Interviewer: The target is the 23S rRNA methyltransferase RlmB from Pseudomonadota, possibly just one domain of it: MDYLGGIHAVKQLLSRYPKHVKFIWVVQRSQHSNWFSSACRQHDVPLSYVNKSDLDDLLPDIRHQGVVAEYTQLPTLGLEDLCAQSLQRSKTPCLLMLDRVQDPQNLGACLRSAAVFGVDGVIIPKDRAVGVTPTVLKVAVGAAAMVPVVRVANLTRAMRLLKAQGFWLYGTAETADQTITQADVDVPIVWVMGNESKGLGHQVEQHCDVMYRIDTTGFSTLNIATSAGIVLHTTFSMRGTSR

The starting design is a 68-residue minibinder: RDDLSEDEVRARFRELMERVRAAKSRAELLEIAGIAAELYRDYVEREDPFFGEEHRLRRAILRLLRKQ

A model of the two together, with the target as the first chain:
């Protein structure tokens, strides 16, 4: 059994995976209690009202905002299902693909940025990458329940399938001729980002449609999670300024 | 189409590339990209013999879409 805290995160979990939610605790006198009571009745989920200290004992290191859900392991989403769901929700979905991210702090931070900027899913390899562990969930502050994570056996095969589904594959590299602000963001996009010290693997880079750089002073390289946040914010901002 | 030869598929990619060169709008370029994706979809999991054609077409489209 796993626990998720936070008003927005628990609302998303209950809305998206109601059959995996086993129990919800809400702090007495919460201004959100009516919403959770109604949603729990709709999905046949047990709910209990508790005091704040009870939640602090369940999630001592996590900001719960007065709500905690107990849930079972979420289903594994396939790449084709991610594509179909993303394109159903938007004509211009945005996905994030991470090559060789092994640090759970980096993956968790990437997932958090993905949730904040409305990314439709994150794609990681099964090998040479950290999975969605309890540490990743803690760092992500529940973002993993809001953003699907798809694990694939082979990134380049996944990239070819994504092209065939209408996605454009934008890689990042410090040496790229174009900056991320020059990208056409009004299409289905996969941002492809690699390990900060090793970059993208050769085959992954060769499968990108184009490479972009984050424009900097050149002092040093950016951490992968920081880079992802910048790229995703820029995409979000550019789409919001469409005139 | 299951019945297209490799030569016929390559000819279709050549025709799509000519349409890219003649395209006058972003909408035309994206339409051509969609047609190419549908054609490519039939072969992407069959040893992917048309990766090069699709890749070159997509890069040509991106160069024409690029901001000045």
């Amino acid at each position: 059994m796993d626990y998720l805290g936070g008003i927005h995160a628990v609302k998303q979990l209950l809305s998206r995976y109601p059959k995996h939610v086993k129990f919800i605790w809400v702090v007495q006198r919460s201004q959100h209690s009516n919403w959770f009571s109604s949603a729990c009745r709709q999905h046949d989920v047990p709910l209990s009202y508790v005091n704040k200290s009870d939640l602090d004992d369940l999630l001592p290191d996590i900001r719960h905002q007065g709500v905690v859900a107990e849930y079972t392991q979420l289903p594994t989403l396939g790449l084709e299902d991610l594509c179909a769901q993303s394109l159903q929700r938007s004509k211009t979905p945005c996905l994030l693909m991470l090559d060789r991210v092994q640090d759970p702090q980096n993956l968790g931070a990437c997932l958090r940025s993905a949730a904040v900027f409305g990314v439709d899913g994150v794609i990681i390899p099964k090998d040479r990458a950290v999975g969605v562990t309890p540490t990743v969930l803690k760092v992500a502050v529940g973002a993993a329940a809001m953003v699907p994570v798809v694990r694939v056996a082979n990134l380049t095969r996944a990239m070819r399938l994504l092209k065939a589904q209408g996605f454009w594959l934008y890689g990042t590299a410090e040496t790229a001729d174009q900056t991320i602000t020059q990208a056409d963001v009004d299409v289905p996009i996969v941002w492809v980002m690699g390990n900060e010290s090793k970059g993208l693997g050769h085959q992954v880079e060769q499968h990108c449609d184009v490479m972009y750089r984050i424009d900097t002073t050149g002092f040093s390289t950016l951490n992968i999670a920081t880079s992802a946040g910048i790229v995703l914010h820029t995409t979000f901002s550019m789409r919001g300024t469409s005139r | 189409r299951d019945d297209l030869s490799e030569d016929e598929v390559r000819a279709r990619f050549r025709e799509l590339m000519e349409r890219v060169r003649a395209a006058k709008s972003r909408a035309e370029l994206l339409e051509i990209a969609g047609i190419a994706a549908e054609l490519y979809r039939d072969y992407v999991e069959r040893e992917d013999p048309f990766f090069g054609e699709e890749h070159r077409l997509r890069r040509a489209i991106l160069r024409l879409l690029r901001k000045q």

Where does it sit?

Designer: Its second and third helices and the loop between them cover a patch around the target's Ala164 and Trp168, bordered by the charged Arg160, Lys163, Asp184 and Asp209. Here, residues numbered up to 68 are the binder's, and higher numbers are the target's. All structures and outcomes are computed, not measured, so real binding may differ.

Interviewer: What happens with tryptophan in place of Leu30 and tyrosine in place of Arg58?

Designer: Leu30 rests on Val187. Arg58 lies against Lys163 and Trp168, hydrogen-bonds to the Phe167 backbone and forms a salt bridge with Asp209. The mutant is strongly disfavored by the calculation and has no reliable placement. Added bulk or the lost charge could be responsible.

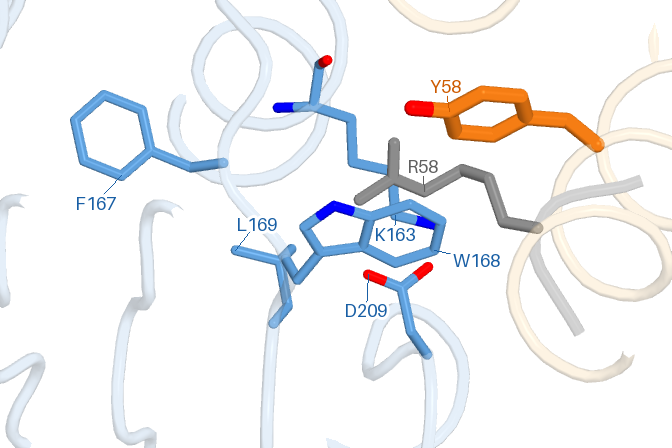
Tyrosine (orange) in place of Arg58 (gray), overlaid on the earlier pose, with the target's Lys163, Trp168 and Asp209 in blue. Dashes in these pictures mark polar contacts in a single prediction; the text goes by what most predictions agree on, which may be fewer bonds.

Interviewer: And leucine in place of His55?

Designer: His55 hydrogen-bonds to Lys163. This mutant underperforms in silico. Leucine only grazes Lys163, Gln206, Cys208 and Asp209, surroundings that are probably too polar for it.

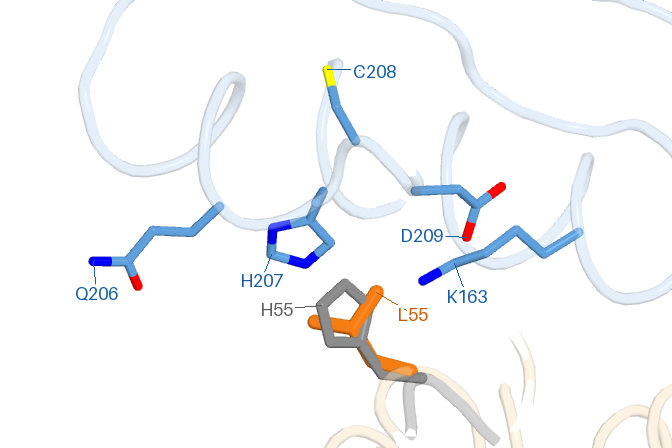
Leucine in place of His55, near the target's Lys163, Gln206 and Asp209.

Interviewer: Methionine in place of Arg66?

Designer: Arg66 leans on Gln178. The mutant comes out behind in the prediction. Methionine keeps that contact, while Leu62 gains Tyr170 and His55 loses its hydrogen bond. These shifts offer no clear explanation.

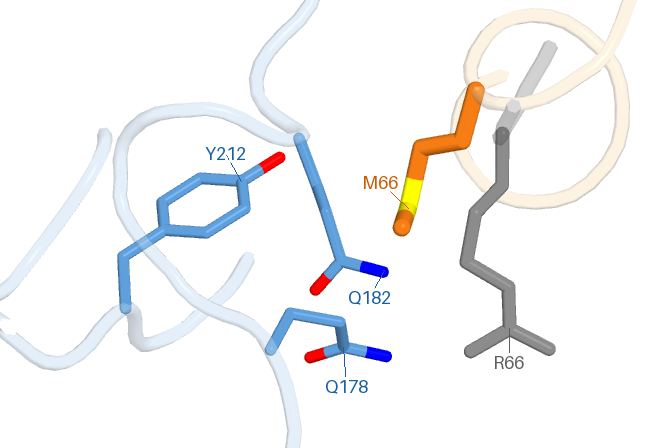
Methionine in place of Arg66, near the target's Gln178, Gln182 and Tyr212.

Interviewer: What about isoleucine in place of Ala33?

Designer: Ala33 sits against Trp168. The substitution is predicted to be highly deleterious, leaving no dependable pose. There may be no room for a branched side chain against that ring.

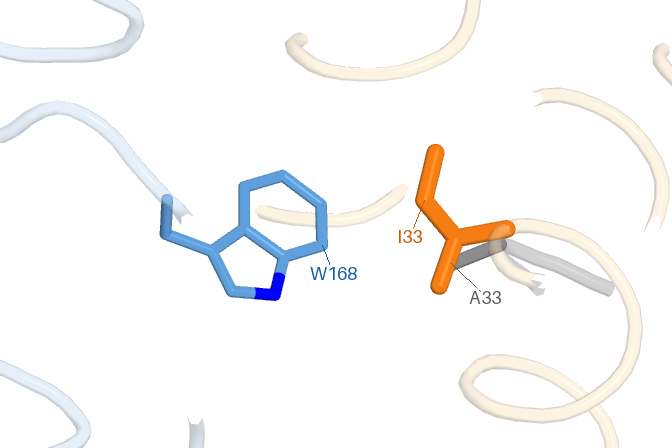
Isoleucine in place of Ala33, beside the target's Trp168.

Interviewer: Leucine in place of Arg59?

Designer: Arg59 hydrogen-bonds to the Asp209 backbone. The mutant is inferior by the score. Leucine hardly reaches Asp209, and the His55 hydrogen bond disappears. Position 59 probably needs a long hydrogen-bond donor.

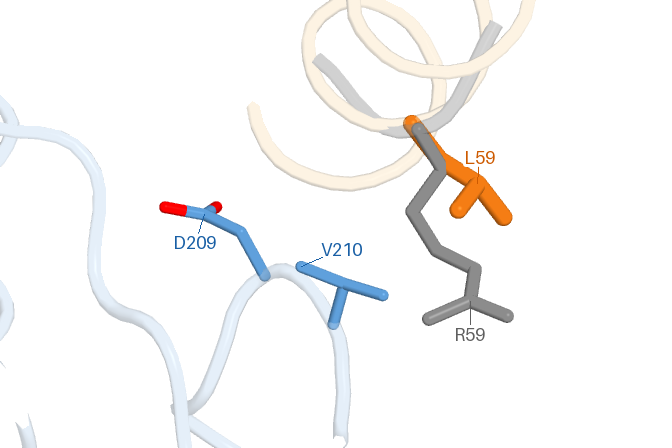
Leucine in place of Arg59, near the target's Asp209 and Val210.

Interviewer: How about methionine in place of Phe51, with lysine in place of Arg59?

Designer: Phe51 touches Arg160 and His207, and Arg59 has that backbone bond. Together the substitutions are predicted to be neutral, so the starting design remains the running best. Methionine retains only Arg160, while lysine preserves the bond to Asp209. The His55 hydrogen bond is lost again, suggesting that it is dispensable.

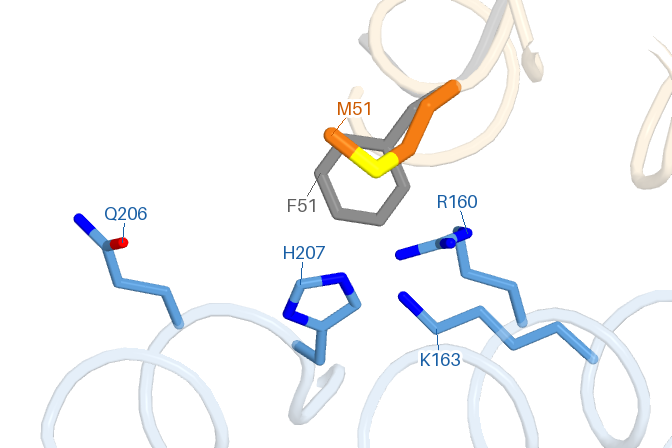
Methionine in place of Phe51, near the target's Arg160 and His207.

Interviewer: Glutamate in place of Arg26?

Designer: Arg26 forms a salt bridge with Asp184 and hydrogen-bonds to the Asp186 backbone. The mutant falls far behind in the prediction, with no trustworthy pose. Those aspartates would be expected to repel glutamate.

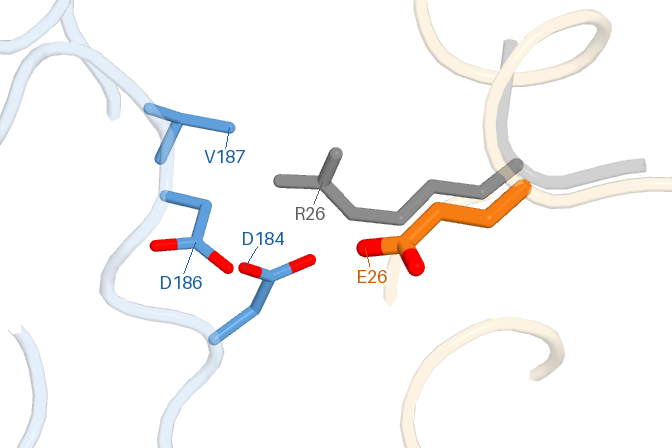
Glutamate in place of Arg26, near the target's Asp184 and Asp186.

Interviewer: Tryptophan in place of Arg41, plus isoleucine in place of Arg58?

Designer: Arg41 touches Ala164 and hydrogen-bonds to its backbone, while Arg58 links Phe167, Trp168 and Asp209. The mutant underperforms badly in silico and cannot be placed with confidence. Both substitutions probably remove useful polar contacts, but their effects cannot be separated.

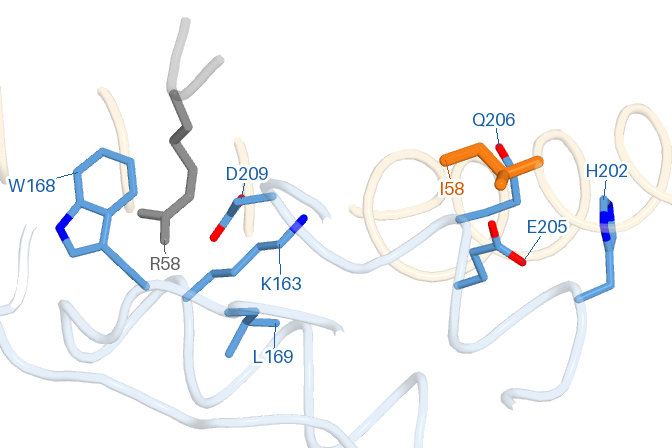
Isoleucine in place of Arg58, overlaid on the earlier pose, near the target's Lys163, Trp168 and Asp209.

Interviewer: And glutamate in place of Arg58, alone?

Designer: That arginine pairs with Asp209 beside Trp168. The mutant is heavily disfavored by the calculation. No convincing pose emerges, plausibly because a negative charge now faces the aspartate.

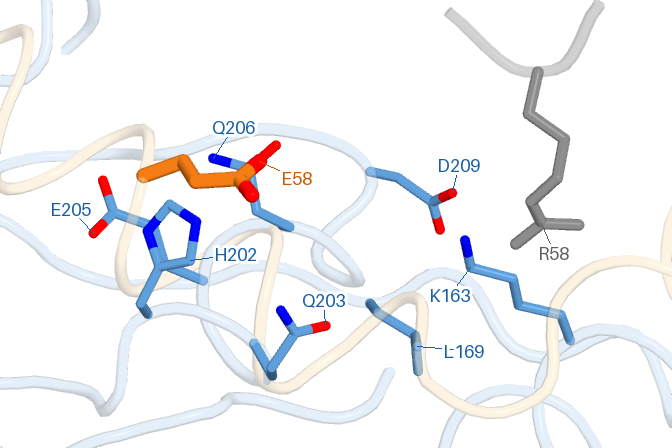
Glutamate in place of Arg58, overlaid on the earlier pose, near the target's Lys163, Glu205 and Asp209.

Interviewer: Glutamate in place of Leu30?

Designer: Leu30 makes a hydrophobic contact with Val187. The substitution is predicted to be deleterious. Glutamate finds no lasting partner, although Arg66 gains a hydrogen bond to Gln178. A carboxylate probably suits neither the valine nor nearby Asp186.

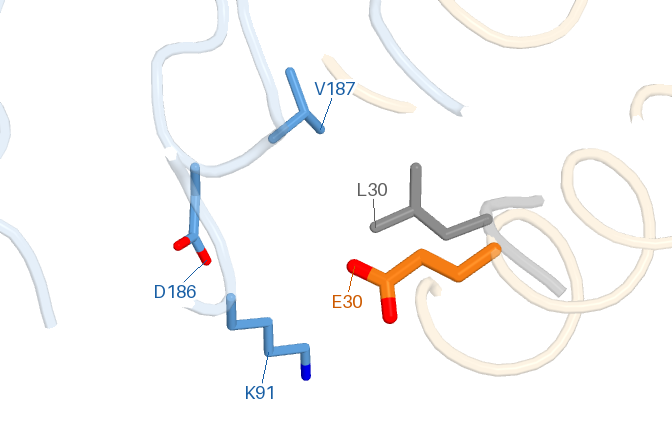
Glutamate in place of Leu30, near the target's Lys91, Asp186 and Val187.

Interviewer: What about isoleucine in place of Val44?

Designer: Val44, in the loop, touches Arg160. The mutant comes out ahead in the prediction and becomes the running best. Isoleucine reaches Arg160, Leu161 and Ala164, and its backbone hydrogen-bonds to Arg160. Leu62 gains Tyr170, while Leu30 leaves Val187, Tyr40 leaves Ala164 and Phe51 leaves Arg160. The extra carbon seems to improve the fit against the target helix.

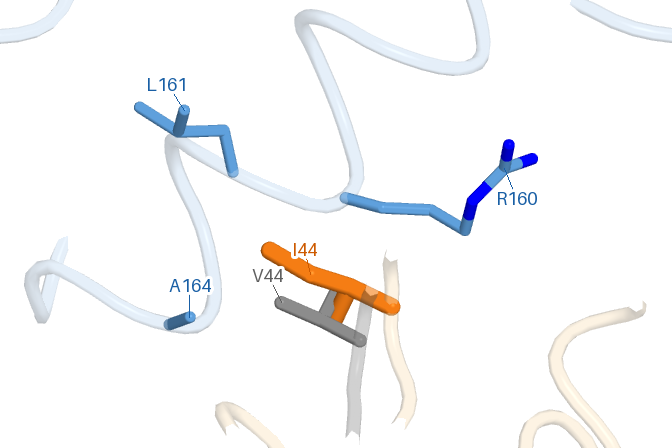
Isoleucine in place of Val44, near the target's Arg160, Leu161 and Ala164.

Interviewer: With Ile44 carried forward, what does tryptophan in place of Ala37 do?

Designer: Ala37 faces Ala164. The mutant is far inferior by the score, and its placement is uncertain. Such closely opposed helices probably cannot accommodate an indole ring.

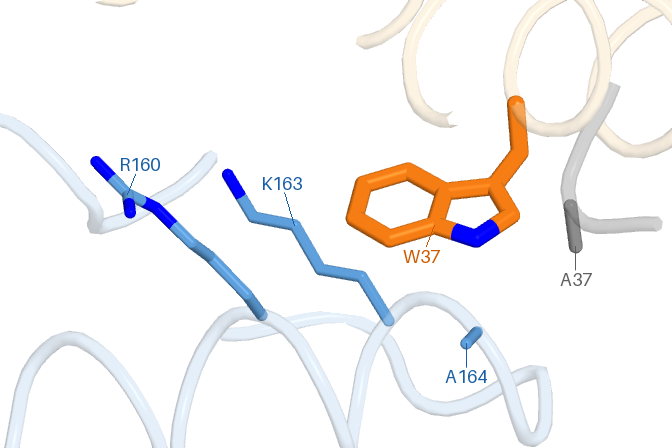
Tryptophan in place of Ala37, near the target's Arg160, Lys163 and Ala164.

Interviewer: Tyrosine in place of Phe51?

Designer: Phe51 now rests only on His207. The mutant underperforms in silico. Tyrosine keeps that contact and adds a hydrogen bond to the Gln206 backbone, so the contacts do not explain the loss.

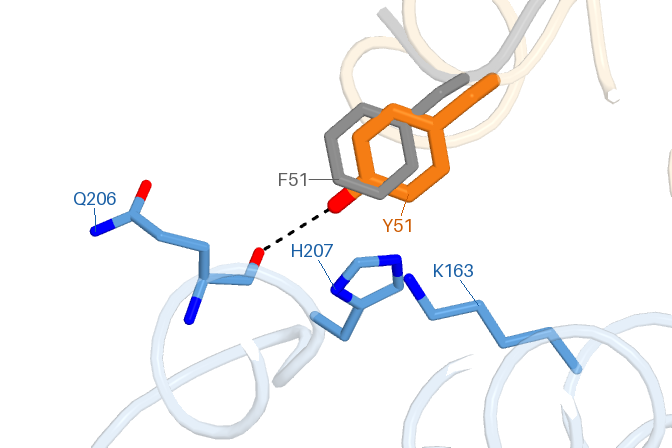
Tyrosine in place of Phe51, near the target's Gln206 and His207.

Interviewer: Leucine in place of Ile44?

Designer: Ile44 spans Arg160, Leu161 and Ala164. This substitution is disfavored by the calculation. Leucine touches only Arg160, without the backbone hydrogen bond, and Glu45 loses a salt bridge to Arg157, though Tyr40 regains Ala164. Since the two side chains are isomers, shape probably matters as well as size.

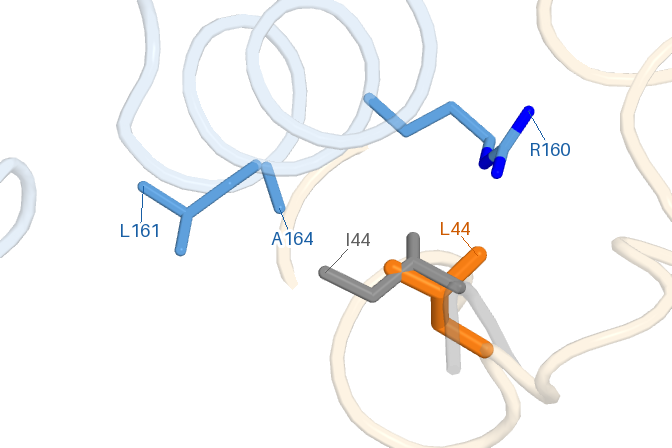
Leucine in place of Ile44, near the target's Arg160, Leu161 and Ala164.

Interviewer: And lysine in place of Arg58?

Designer: Arg58 still touches Lys163 and Trp168 and bonds to Phe167 and Asp209. The mutant outperforms the running best in silico and replaces it. Lysine keeps Trp168 and the Asp209 salt bridge but loses the Phe167 bond. Leu30 gains Trp168 and Tyr40 gains Lys163 and Ala164, while Arg26, Ala37 and Ile44 give up contacts. Positive charge appears to be the key here, and the gain may come from the repacking.

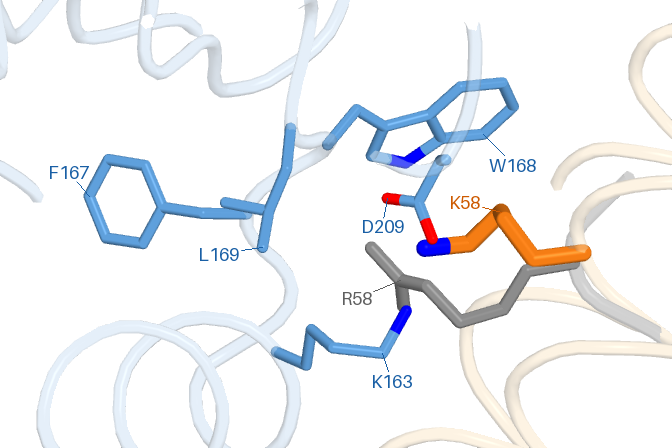
Lysine in place of Arg58, near the target's Phe167, Trp168 and Asp209.

Interviewer: Alanine in place of Arg41?

Designer: Arg41 lies on Ala164 and hydrogen-bonds to its backbone. The substitution is predicted to be strongly deleterious. Alanine still touches Ala164, which points to the missing hydrogen bond as the likely cost.

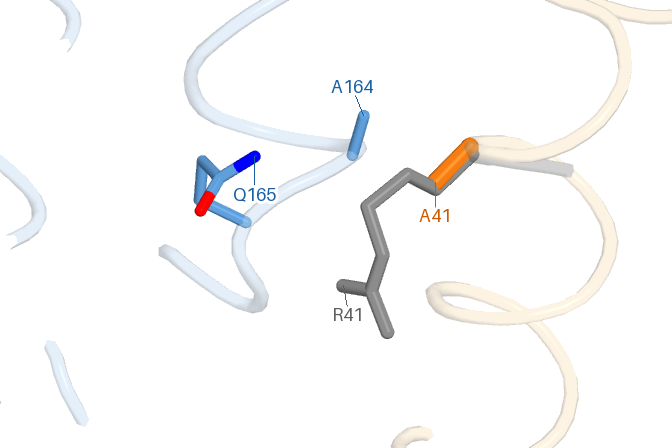
Alanine in place of Arg41, near the target's Ala164 and Gln165.

Interviewer: What about arginine in place of Lys58, with arginine in place of Leu65?

Designer: Both old residues touch Trp168, and Lys58 pairs with Asp209. The mutant comes out far behind in the prediction. Arg58 regains the Phe167 bond and the repacking reverses, while Arg65 trades Trp168 for a salt bridge with Asp184. Restoring Arg58 alone would only undo the earlier gain, so losing leucine from the tryptophan probably adds to the cost.

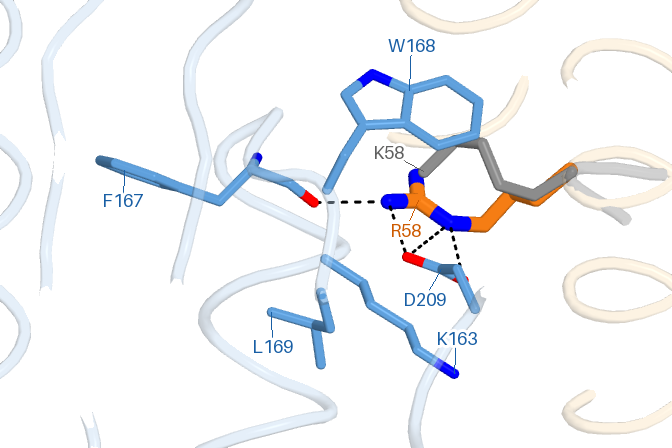
Arginine in place of Lys58, near the target's Phe167, Trp168 and Asp209.

Interviewer: And asparagine in place of Glu54, with arginine in place of Lys58?

Designer: Glu54 forms a salt bridge with Lys163 but lies near the like-charged Asp209, the partner of Lys58. The mutant is superior by the score and becomes the running best. Asn54 only brushes Lys163, while Arg58 bonds to Phe167 and Asp209. Arg26, Ala37 and Ile44 recover contacts as Leu30 and Tyr40 lose some. This sequence differs from the earlier Ile44 design with Arg58 only at position 54, so asparagine earns the credit in that setting, perhaps by relieving repulsion from Asp209.

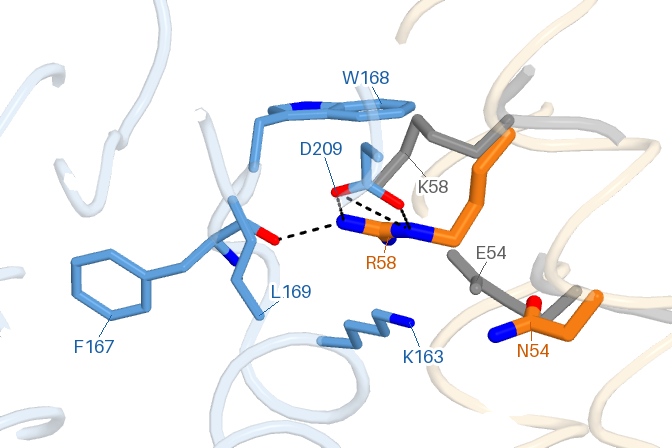
Asparagine in place of Glu54 and arginine in place of Lys58, near the target's Lys163, Trp168 and Asp209.

Interviewer: Which design is best overall?

Designer: That one, with isoleucine in place of Val44 and asparagine in place of Glu54 as its net changes: RDDLSEDEVRARFRELMERVRAAKSRAELLEIAGIAAELYRDYIEREDPFFGENHRLRRAILRLLRKQ

It comes out far ahead of the start in the prediction, with a confidently modelled interface.

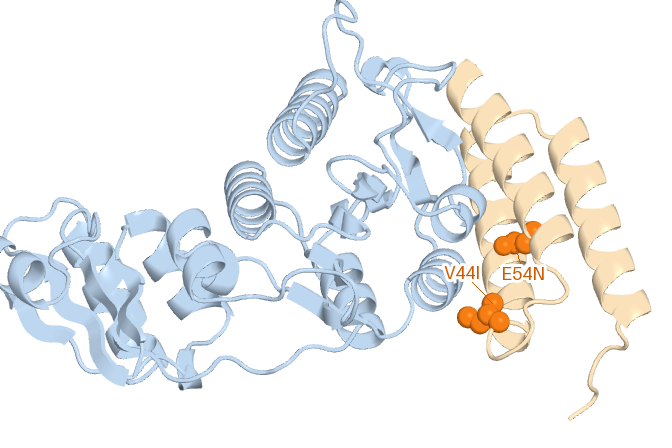
The whole complex, with the target pale blue, the binder pale orange, and the binder's Ile44 and Asn54 as orange spheres.

Interviewer: So what does this target want from a binder?

Designer: The predictions favor arginine at 26 for Asp184, arginine at 41 for the Ala164 backbone, and arginine or lysine at 58 for Asp209. They favor small side chains at 33 and 37, isoleucine at 44 against Arg160 and Leu161, and hydrophobic residues such as Ile61, Leu62 and probably Leu65 around Trp168. Alongside Arg58, neutral asparagine is preferred to glutamate at 54.

They argue against acids at 26, 30 and 58, bulk at 33 and 37, leucine at 44, 55 or 59, tyrosine at 51 and methionine at 66. An extra hydrogen bond or salt bridge does not by itself improve predicted binding, and close fit and compatible charge seem to matter more.